# A nanobody against an actinomycete SH3 domain-containing protein

The target is an SH3 domain-containing protein from Actinomycetes, and the sequence used here may be just one domain of it.

Target sequence: MVTAAAAVLVGAPTASAYGPSYCNSSTCDLSVSPSTGGIYFEMPRYTAVSMICWTDNQWYDGTNRWFKVNTVYGQGYMIANQVSNQTRVGHC

The binder is a 118-residue nanobody, numbered sequentially along its chain rather than by an antibody scheme.

Starting design: QVKLEESGGGLVQAGGSLRLSCAASGRTSSIKTVGWFRQTPGKERELVAAIKWRSGEAHYADSVKGRFTISRDNAKSTVYLQMNSLKPEDTAVYYCAAQLYGSGHLYWGPGTQVTVSS

This is the structural model for those sequences.
């Protein structure tokens, strides 16, 4: 009965191991680096993300701000415009 | 649906090299992207390299750029990670993951241990 444990461990949807920030675009990009060349995976809207730190690099979609984030998909970078409910974090 | 299996992990001295393989089976014609993640105990999986299946375009995290090379052999449905100039901080379980066209789901391999001794 392996699959039931995941639902029990997390509890309510908003109580996931990640957050309180979330992806707020129809699809969100998880990038290998703070650049568009590193965008290789798409995450669905409302995927919970934990912000770790910020860095400014390549301009994309009106900003050069990228956040390093933890997600259920793993750790990577997101362009700041795709992150809602942002938290205060330090510079990478 | 896609099944992934990594191989090629092991113990290596600092400065050494390893080549990891990620063999894919199932609906491999629908693969869009394959990436390598690594994870140390108590930390989140970190995306370190990724490749677009059709084009072969690849990108790397700064921590591995110049040392690691991701490649693919579409005929064998296999992705490789050549790891050179290995450092103790590269010690981790390495997972390959694939995303298919039209899906937000990642398919994961079971992982392979890489240990770099000083």
């Amino acid at each position: 009965m392996v699959t039931a444990a995941a639902a029990v461990l997390v509890g309510a949807p908003t109580a996931s191991a990640y957050g309180p920030s979330y992806c707020n675009s129809s699809t969100c990009d998880l990038s290998v680096s703070p650049s568009t060349g590193g965008i290789y995976f798409e995450m669905p809207r409302y995927t919970a993300v934990s912000m770790i730190c910020w860095t400014d690099n390549q301009w994309y979609d009106g900003t050069n701000r990228w956040f390093k984030v933890n997600t259920v998909y793993g750790q990577g970078y997101m362009i700041a415009n795709q992150v809602s409910n942002q938290t205060r974090v330090g510079h990478c | 649906q896609v099944k992934l299996e990594e191989s090629g992990g092991g113990l290596v001295q600092a400065g050494g090299s390893l080549r990891l393989s990620c063999a894919a089976s199932g609906r491999t014609s629908s693969i869009k992207t394959v990436g390598w993640f690594r994870q140390t105990p108590g930390k989140e999986r970190e995306l370190v390299a990724a490749i677009k299946w059709r084009s072969g375009e690849a990108h790397y995290a700064d921590s591995v750029k110049g040392r690691f090379t991701i490649s693919r052999d579409n005929a064998k449905s296999t992705v490789y990670l050549q790891m050179n100039s290995l450092k103790p901080e590269d010690t981790a379980v390495y997972y390959c993951a694939a995303q298919l066209y039209g899906s937000g789901h990642l398919y994961w391999g079971p992982g392979t241990q890489v240990t770099v001794s000083s």

The site spans several strands and loops of the target, taking in Tyr18, Val32 and Ser33, the stretch from Gly38 to Pro44, and Asn70 to Gln75. The nanobody meets it with all three CDRs and part of its framework. Structures and changes in binding alike are computed, not measured. Each trial mutates the best binder so far, called the reference, and is compared with it.

## CDR3 and the strand it faces

Trial 1 makes Gln99→Ile + Gly104→Gln. Gln99 lies against target Phe41 and hydrogen-bonds to the backbone of target Glu42, while the backbone of Gly104 bonds to target Tyr73. After these mutations, the binder likely binds far more loosely, and it has no reliable pose. Isoleucine cannot make the side-chain hydrogen bond, which may matter, but either mutation could be responsible.

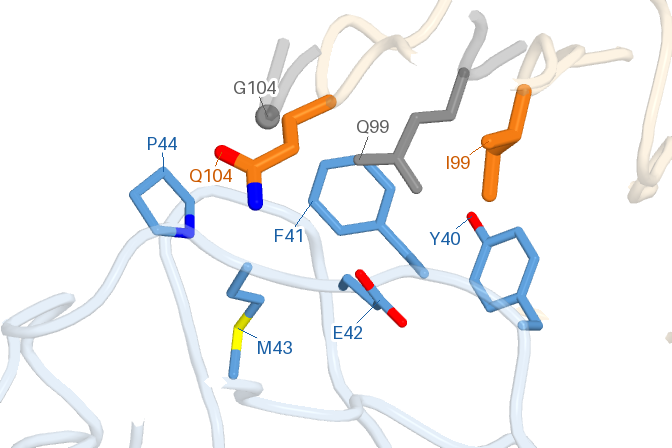
Gln99→Ile + Gly104→Gln beside target Tyr40 to Pro44, with old side chains gray, new ones orange and target residues blue. The close-ups each come from a single predicted structure, whose polar contacts are dashed; the text follows the consensus of the predictions, so the two can differ.

Trial 2, Gln99→Arg + Leu106→Phe, changes the same glutamine and a leucine that rests on target Phe41 and Tyr73. This variant is predicted to stick much less well than the reference, and its placement is uncertain. Arginine might seem a natural partner for target Glu42, but binder Lys32 already pairs with that acid, and both new side chains may be too large.

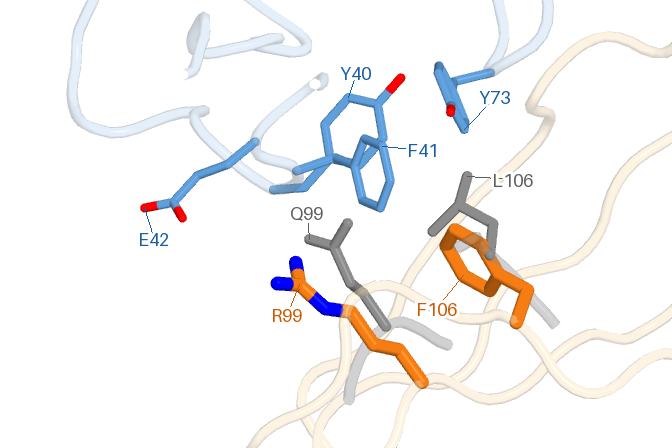
Gln99→Arg + Leu106→Phe near target Phe41, Glu42 and Tyr73.

## CDR2 and its neighbors across the site

Trial 3 makes Glu57→Phe + His59→Val. Glu57 only grazes target Tyr40. His59 lies on target Gly37, Gly38 and Tyr40, and hydrogen-bonds to target Ser33 and the Gly37 backbone. The pair is expected to lower affinity. Phe57 finds no steady partner, and Val59 packs against target Val32 and Tyr40 without hydrogen bonds. The pose shifts, costing binder Leu47 its contact with target Phe41 and its backbone bond to target Gln75. A polar residue at 59 may help hold the nanobody in register.

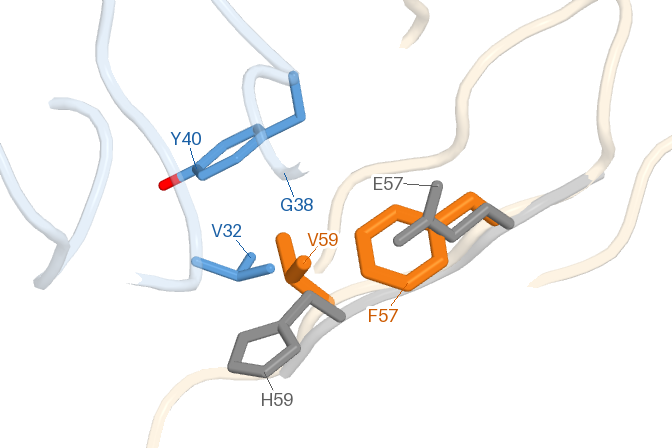
His59→Val + Glu57→Phe near target Val32, Gly38 and Tyr40, with the old binder laid onto the new pose.

Trial 4, Gly35→Asn + Glu57→Asp, alters residues that just brush target Phe41 and Tyr40, respectively. The predicted outcome is a large loss of affinity, with no dependable pose. Shortening the acid looks the milder change, so I suspect that an asparagine at 35 crowds Phe41, though the trial cannot separate them.

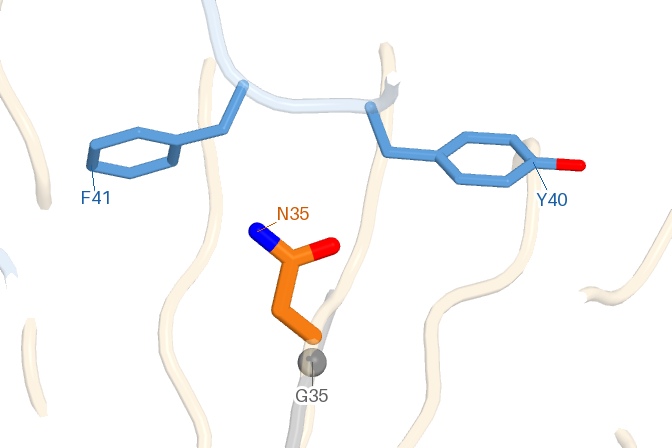
Gly35→Asn next to target Tyr40 and Phe41.

Trial 5 makes Ile51→Leu + Gly104→Ala. Ile51 hardly reaches target Tyr40, and Gly104 offers only its backbone bond to target Tyr73. With these in place, the model has the binder holding the target far better, and this becomes the reference. Ala104 packs against target Pro44, although the Tyr73 bond is gone, and Leu51 just grazes target Ile39. Binder Ala50, Lys52 and His59 now lie against Ile39 rather than Tyr40. A methyl group on the proline ring is an appealing explanation, but the mutations share the credit.

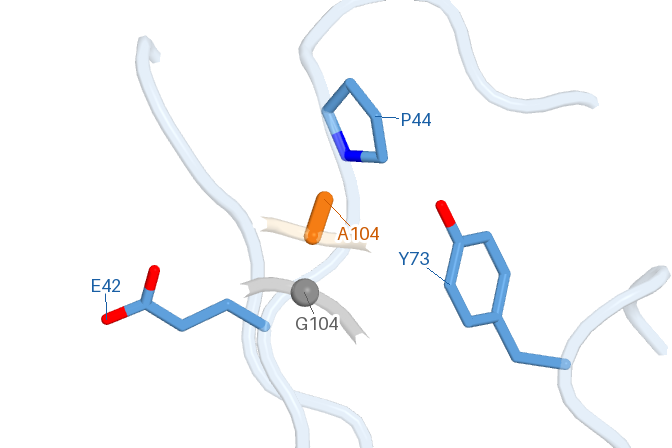
Gly104→Ala among target Glu42, Pro44 and Tyr73.

Trial 6 is His59→Asp alone. The histidine now touches target Val32, Gly37 and Ile39 and hydrogen-bonds to target Ser33. In this model, the mutation appears to leave the binder better at binding, so it is carried forward. Asp59 keeps the Ser33 bond and the packing on Val32 and Ile39. The Gly37 contact goes, as does a bond from binder Thr33 to the backbone of target Tyr40. The contacts alone do not explain the gain, though a compact carboxylate may suit the serine better.

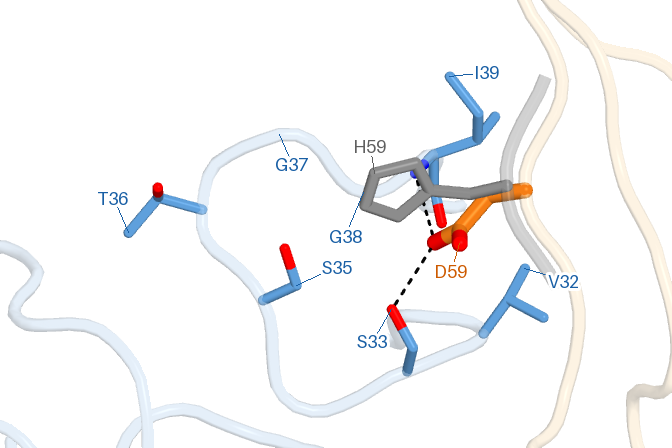
His59→Asp beside target Val32, Ser33 and the loop from Ser35 to Ile39.

## Around target Phe41 and Ile39

Trial 7, Ala98→Thr, changes a CDR3 residue at the very edge of target Phe41. After this mutation, the binder likely binds as before, and the reference stays. The threonine is just as marginal, so it probably adds little to the interface.

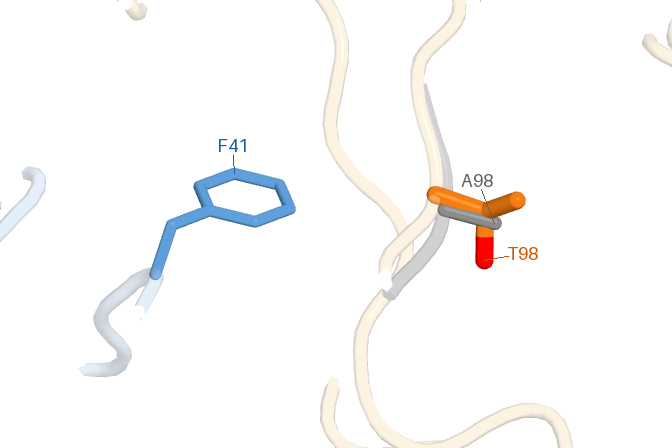
Ala98→Thr near target Phe41.

Trial 8 makes Ala58→Val + Leu106→Arg. Ala58 skims target Ile39, and Leu106 sits on target Phe41 and Tyr73. The binder bearing both is predicted to stick far less well than the reference. Val58 remains peripheral, while Arg106 keeps both aromatic contacts and even adds a hydrogen bond to the Tyr73 backbone. Partly burying a charge could cost more than that bond repays, although the valine cannot be cleared.

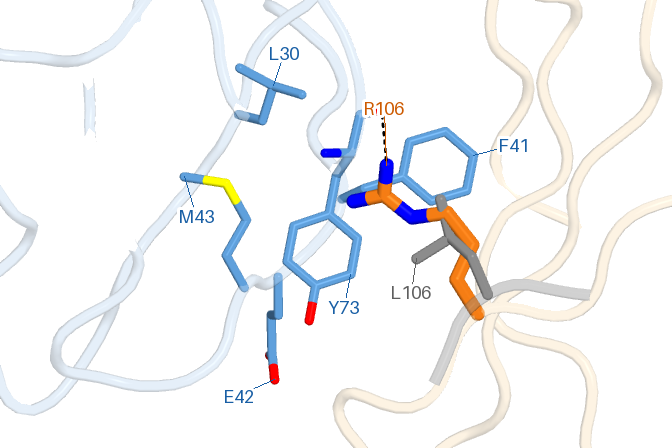
Leu106→Arg among target Leu30, Phe41, Glu42, Met43 and Tyr73.

Trial 9 makes Leu51→Phe + Lys52→Thr. Leu51 grazes target Ile39, and Lys52 packs against it. The pair is expected to leave affinity about intact, and the reference is unchanged. Phe51 still scarcely meets Ile39, and Thr52 only brushes it and target Gly38. The lysine's packing seems dispensable, unless the two changes offset each other.

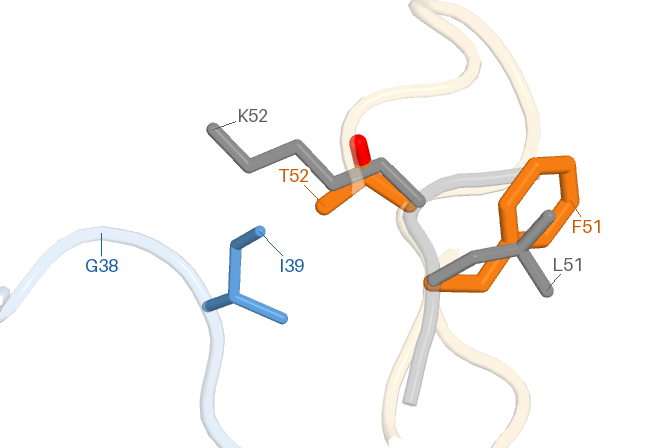
Lys52→Thr + Leu51→Phe beside target Gly38 and Ile39.

Trial 10, Val34→Trp + Ala97→Leu, enlarges two residues that have only glancing contact with target Phe41. The prediction is a large loss of affinity. Trp34 stays marginal. Leu97 now packs on Phe41, as does binder Ala50, but framework Phe37 loses its hold on that ring. The extra bulk may displace a good contact, and tryptophan could also strain the nanobody's core.

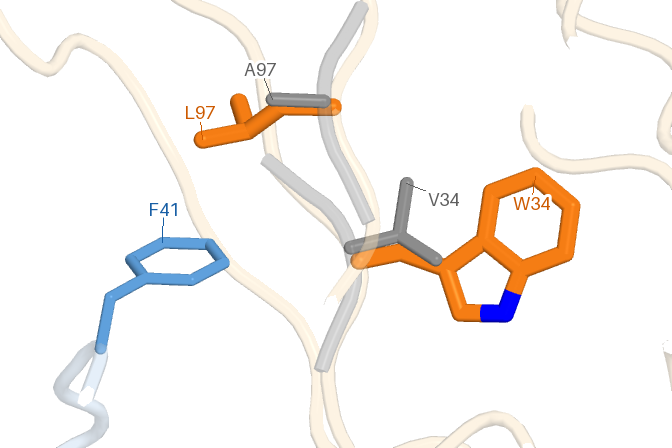
Ala97→Leu + Val34→Trp around target Phe41.

Trial 11 makes Asp59→Val + Ala97→Gly. Asp59 bonds to target Ser33 and touches target Val32 and Ile39, while Ala97 skims target Phe41. By the model's account, this binder holds the target far worse. Val59 packs on target Val32 and Gly38 without the serine bond, and Gly97 has no steady contact. The pose shifts: binder Phe37 and Leu47 gain contact with target Tyr40, and binder Lys52 bonds to the Ile39 backbone. Leu47 again loses target Phe41 and Gln75, and binder Glu44 no longer packs on target Tyr18. The echo of trial 3 casts suspicion on Val59.

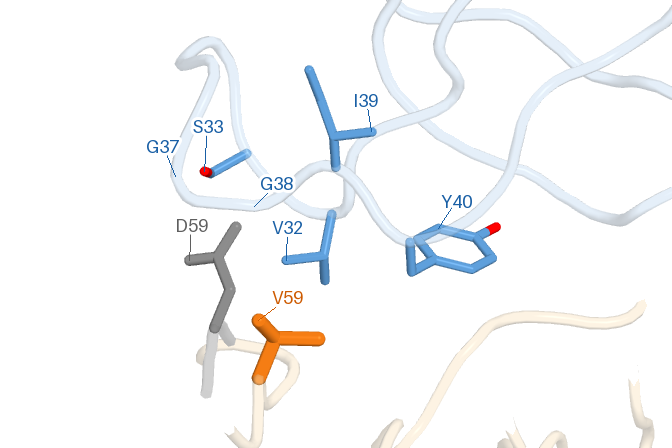
Asp59→Val near target Val32, Ser33 and Gly37 to Tyr40.

Trial 12, Gly35→Arg + Ala97→Val, replaces two small residues at the fringe of target Phe41. In this model, the pair appears to leave the binder much worse at binding, with no trustworthy pose. As in trial 4, a side chain at 35 may intrude on the space the ring needs, and the branched valine could add to the crowding.

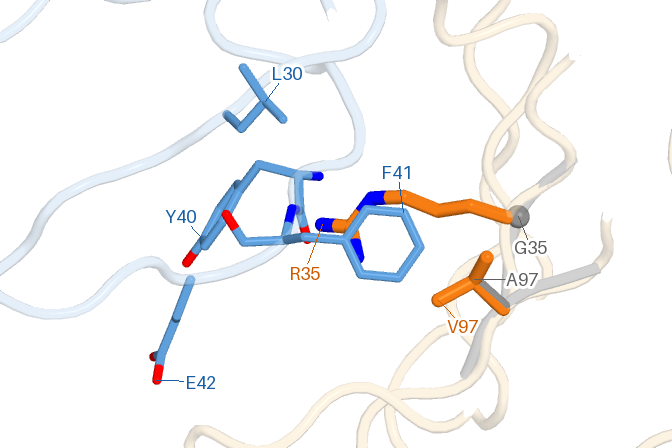
Gly35→Arg + Ala97→Val near target Leu30 and Tyr40 to Glu42, with the variant laid onto the earlier design's pose.

## Along the target from Gly38 to Pro44

Trial 13 makes Thr33→Asn + Lys52→Arg, where the threonine packs on target Phe41 and the lysine on target Ile39. After these mutations, the binder likely binds much as before, so the reference stands. Asn33 trades its packing for a bond to the backbone of target Tyr40. Arg52 stays on Ile39 and bonds to the backbone of target Gly38. Meanwhile binder Asp59 loses Ile39, and binder Leu106 loses target Tyr73. The new hydrogen bonds may simply balance the lost packing.

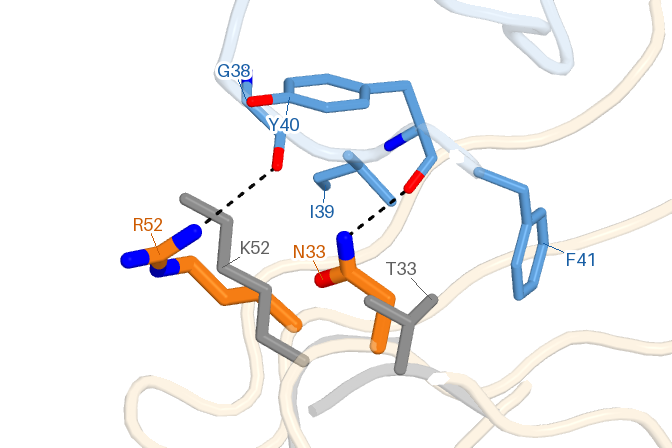
Thr33→Asn + Lys52→Arg along target Gly38 to Phe41.

Trial 14 makes Val34→Tyr + Gln99→Tyr. Val34 grazes target Phe41, while Gln99 lies on target Phe41 and Glu42 and bonds to the Glu42 backbone. This variant is predicted to stick far less well than the reference. Tyr34 remains marginal, and Tyr99 keeps both packing contacts but bonds to Glu42 itself instead of its backbone. Such similar contacts explain little. The backbone bond may be the valuable one, or an aromatic at 34 may fit the fold poorly, as suspected in trial 10.

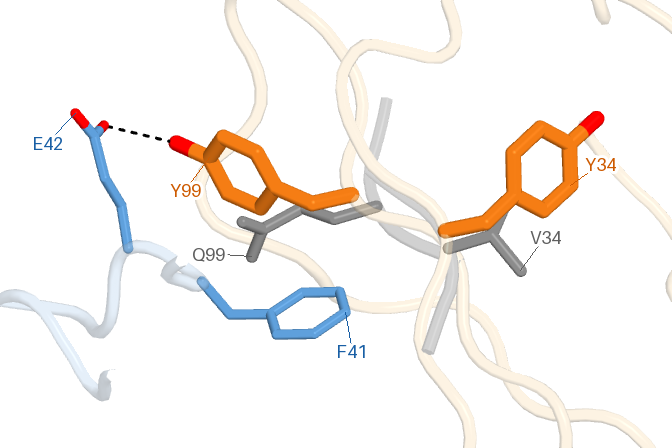
Gln99→Tyr + Val34→Tyr beside target Phe41 and Glu42.

Trial 15 makes Ala50→Trp + Ser103→His. Ala50 rests on target Ile39, and Ser103 has no steady target contact. The mutations are expected to lower affinity sharply, and no pose can be assigned with confidence. Where a methyl group already reaches the target, an indole probably has no room, though the histidine's part is unknown.

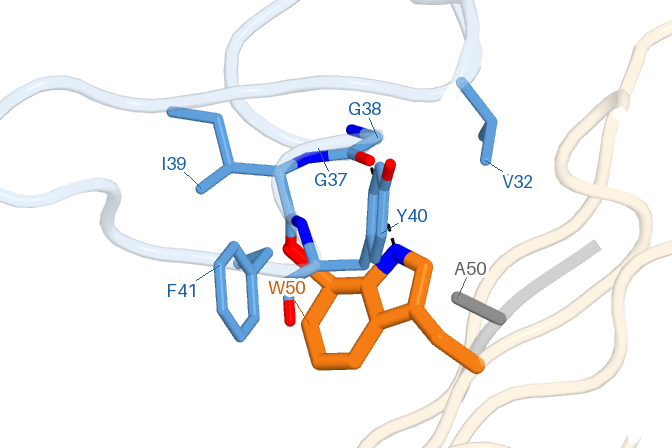
Ala50→Trp near target Val32 and Gly37 to Phe41.

Trial 16, Thr33→Ile + Gly35→Ile, changes one CDR1 residue that packs on target Phe41 and another that only skirts it. The predicted outcome is a loss of affinity. Ile33 lies on target Ile39 and Tyr40, Ile35 takes over the Phe41 contact, and binder Glu44 loses its packing on target Tyr18. Even a hydrophobic side chain at 35 may act as a wedge, loosening the framework's fit.

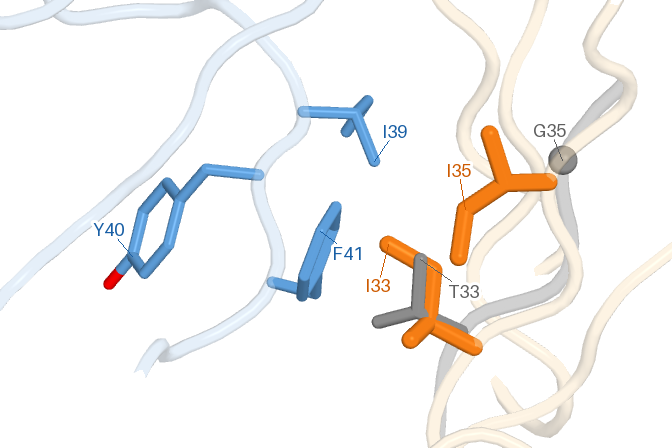
Thr33→Ile + Gly35→Ile against target Ile39, Tyr40 and Phe41.

Trial 17 makes Ala50→Asp + Leu106→Arg. The alanine packs on target Ile39, and the leucine on target Phe41 and Tyr73. With both mutations in place, the modelled binder holds the target far worse and has no reliable pose. Each puts a charge against a largely nonpolar surface, so either could be costly.

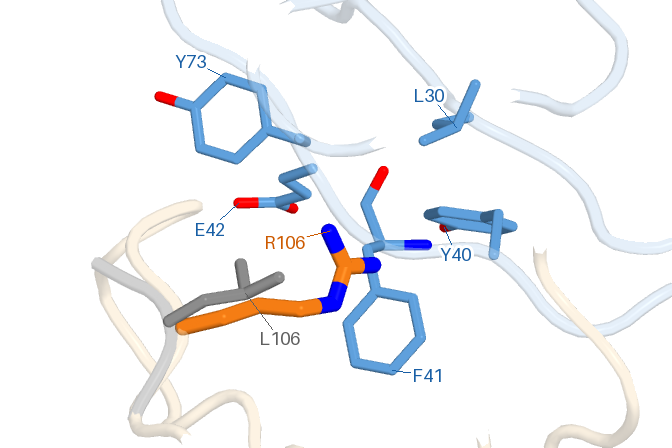
Leu106→Arg near target Leu30, Tyr40 to Glu42 and Tyr73, with the variant laid onto the earlier design's pose.

Trial 18 makes Thr33→Ile + Ala104→Phe. Thr33 touches target Phe41, and Ala104 touches target Pro44. In this model, the pair appears to leave the binder better at binding, and it becomes the reference. Ile33 spans target Ile39, Tyr40 and Phe41. Phe104 spreads over target Thr27, Glu42, Met43 and Pro44, and its backbone regains the bond to target Tyr73. Both seem to cover available surface, so neither gets sole credit. Ile33 reaches Phe41 here with Gly35 retained, which points toward Ile35 as the trouble in trial 16.

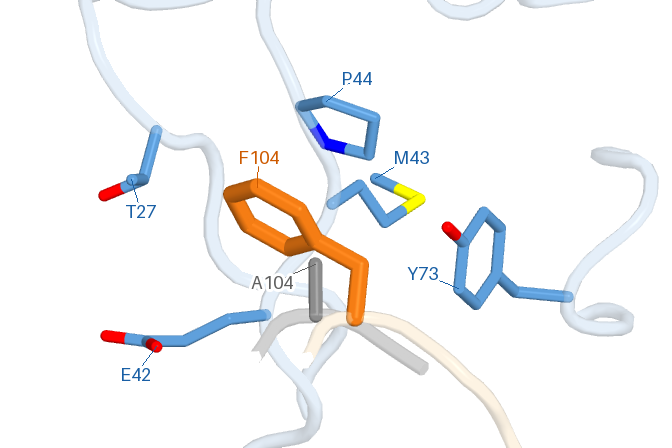
Ala104→Phe among target Thr27, Glu42, Met43, Pro44 and Tyr73.

## What this target wants

The best design is that of trial 18, which differs from the start by Thr33→Ile + Ile51→Leu + His59→Asp + Gly104→Phe. It is predicted to bind far better than the starting nanobody, with a confidently modelled interface.

Final design: QVKLEESGGGLVQAGGSLRLSCAASGRTSSIKIVGWFRQTPGKERELVAALKWRSGEADYADSVKGRFTISRDNAKSTVYLQMNSLKPEDTAVYYCAAQLYGSFHLYWGPGTQVTVSS

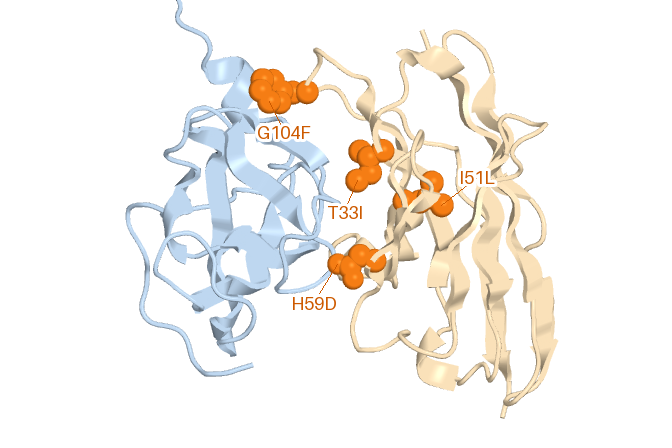
The whole final complex, with the target pale blue, the binder pale orange and side chains that differ from the start as orange spheres.

The predictions favor a close, mostly hydrophobic fit around target Phe41, supplied by binder Ile33, Phe37, Leu47 and Leu106, with Gln99 also bonding to the backbone of target Glu42. They favor a hydrophobic side chain at binder 104, where there is room for an aromatic over target Pro44, and a compact hydrogen-bond acceptor at 59 facing target Ser33. Of the gains, only the one from Asp59 is isolated.

Other polar contacts are present in both the starting and final designs, though never mutated. Binder Lys32 forms a salt bridge with target Glu42, binder Glu44 bonds to target Tyr18, and the backbones of binder Arg45 and Leu47 pair with target Gln75. Binder positions 51, 52 and 98 seem tolerant.

With the caveat that the unfavorable mutations all came in pairs, the predictions favor keeping binder Gly35, Ala50 and Ala97 as they are, along with Gln99. They argue against aromatics at 34, valine at 59, charge at 50 or 106, and added bulk that pushes the framework off target Phe41.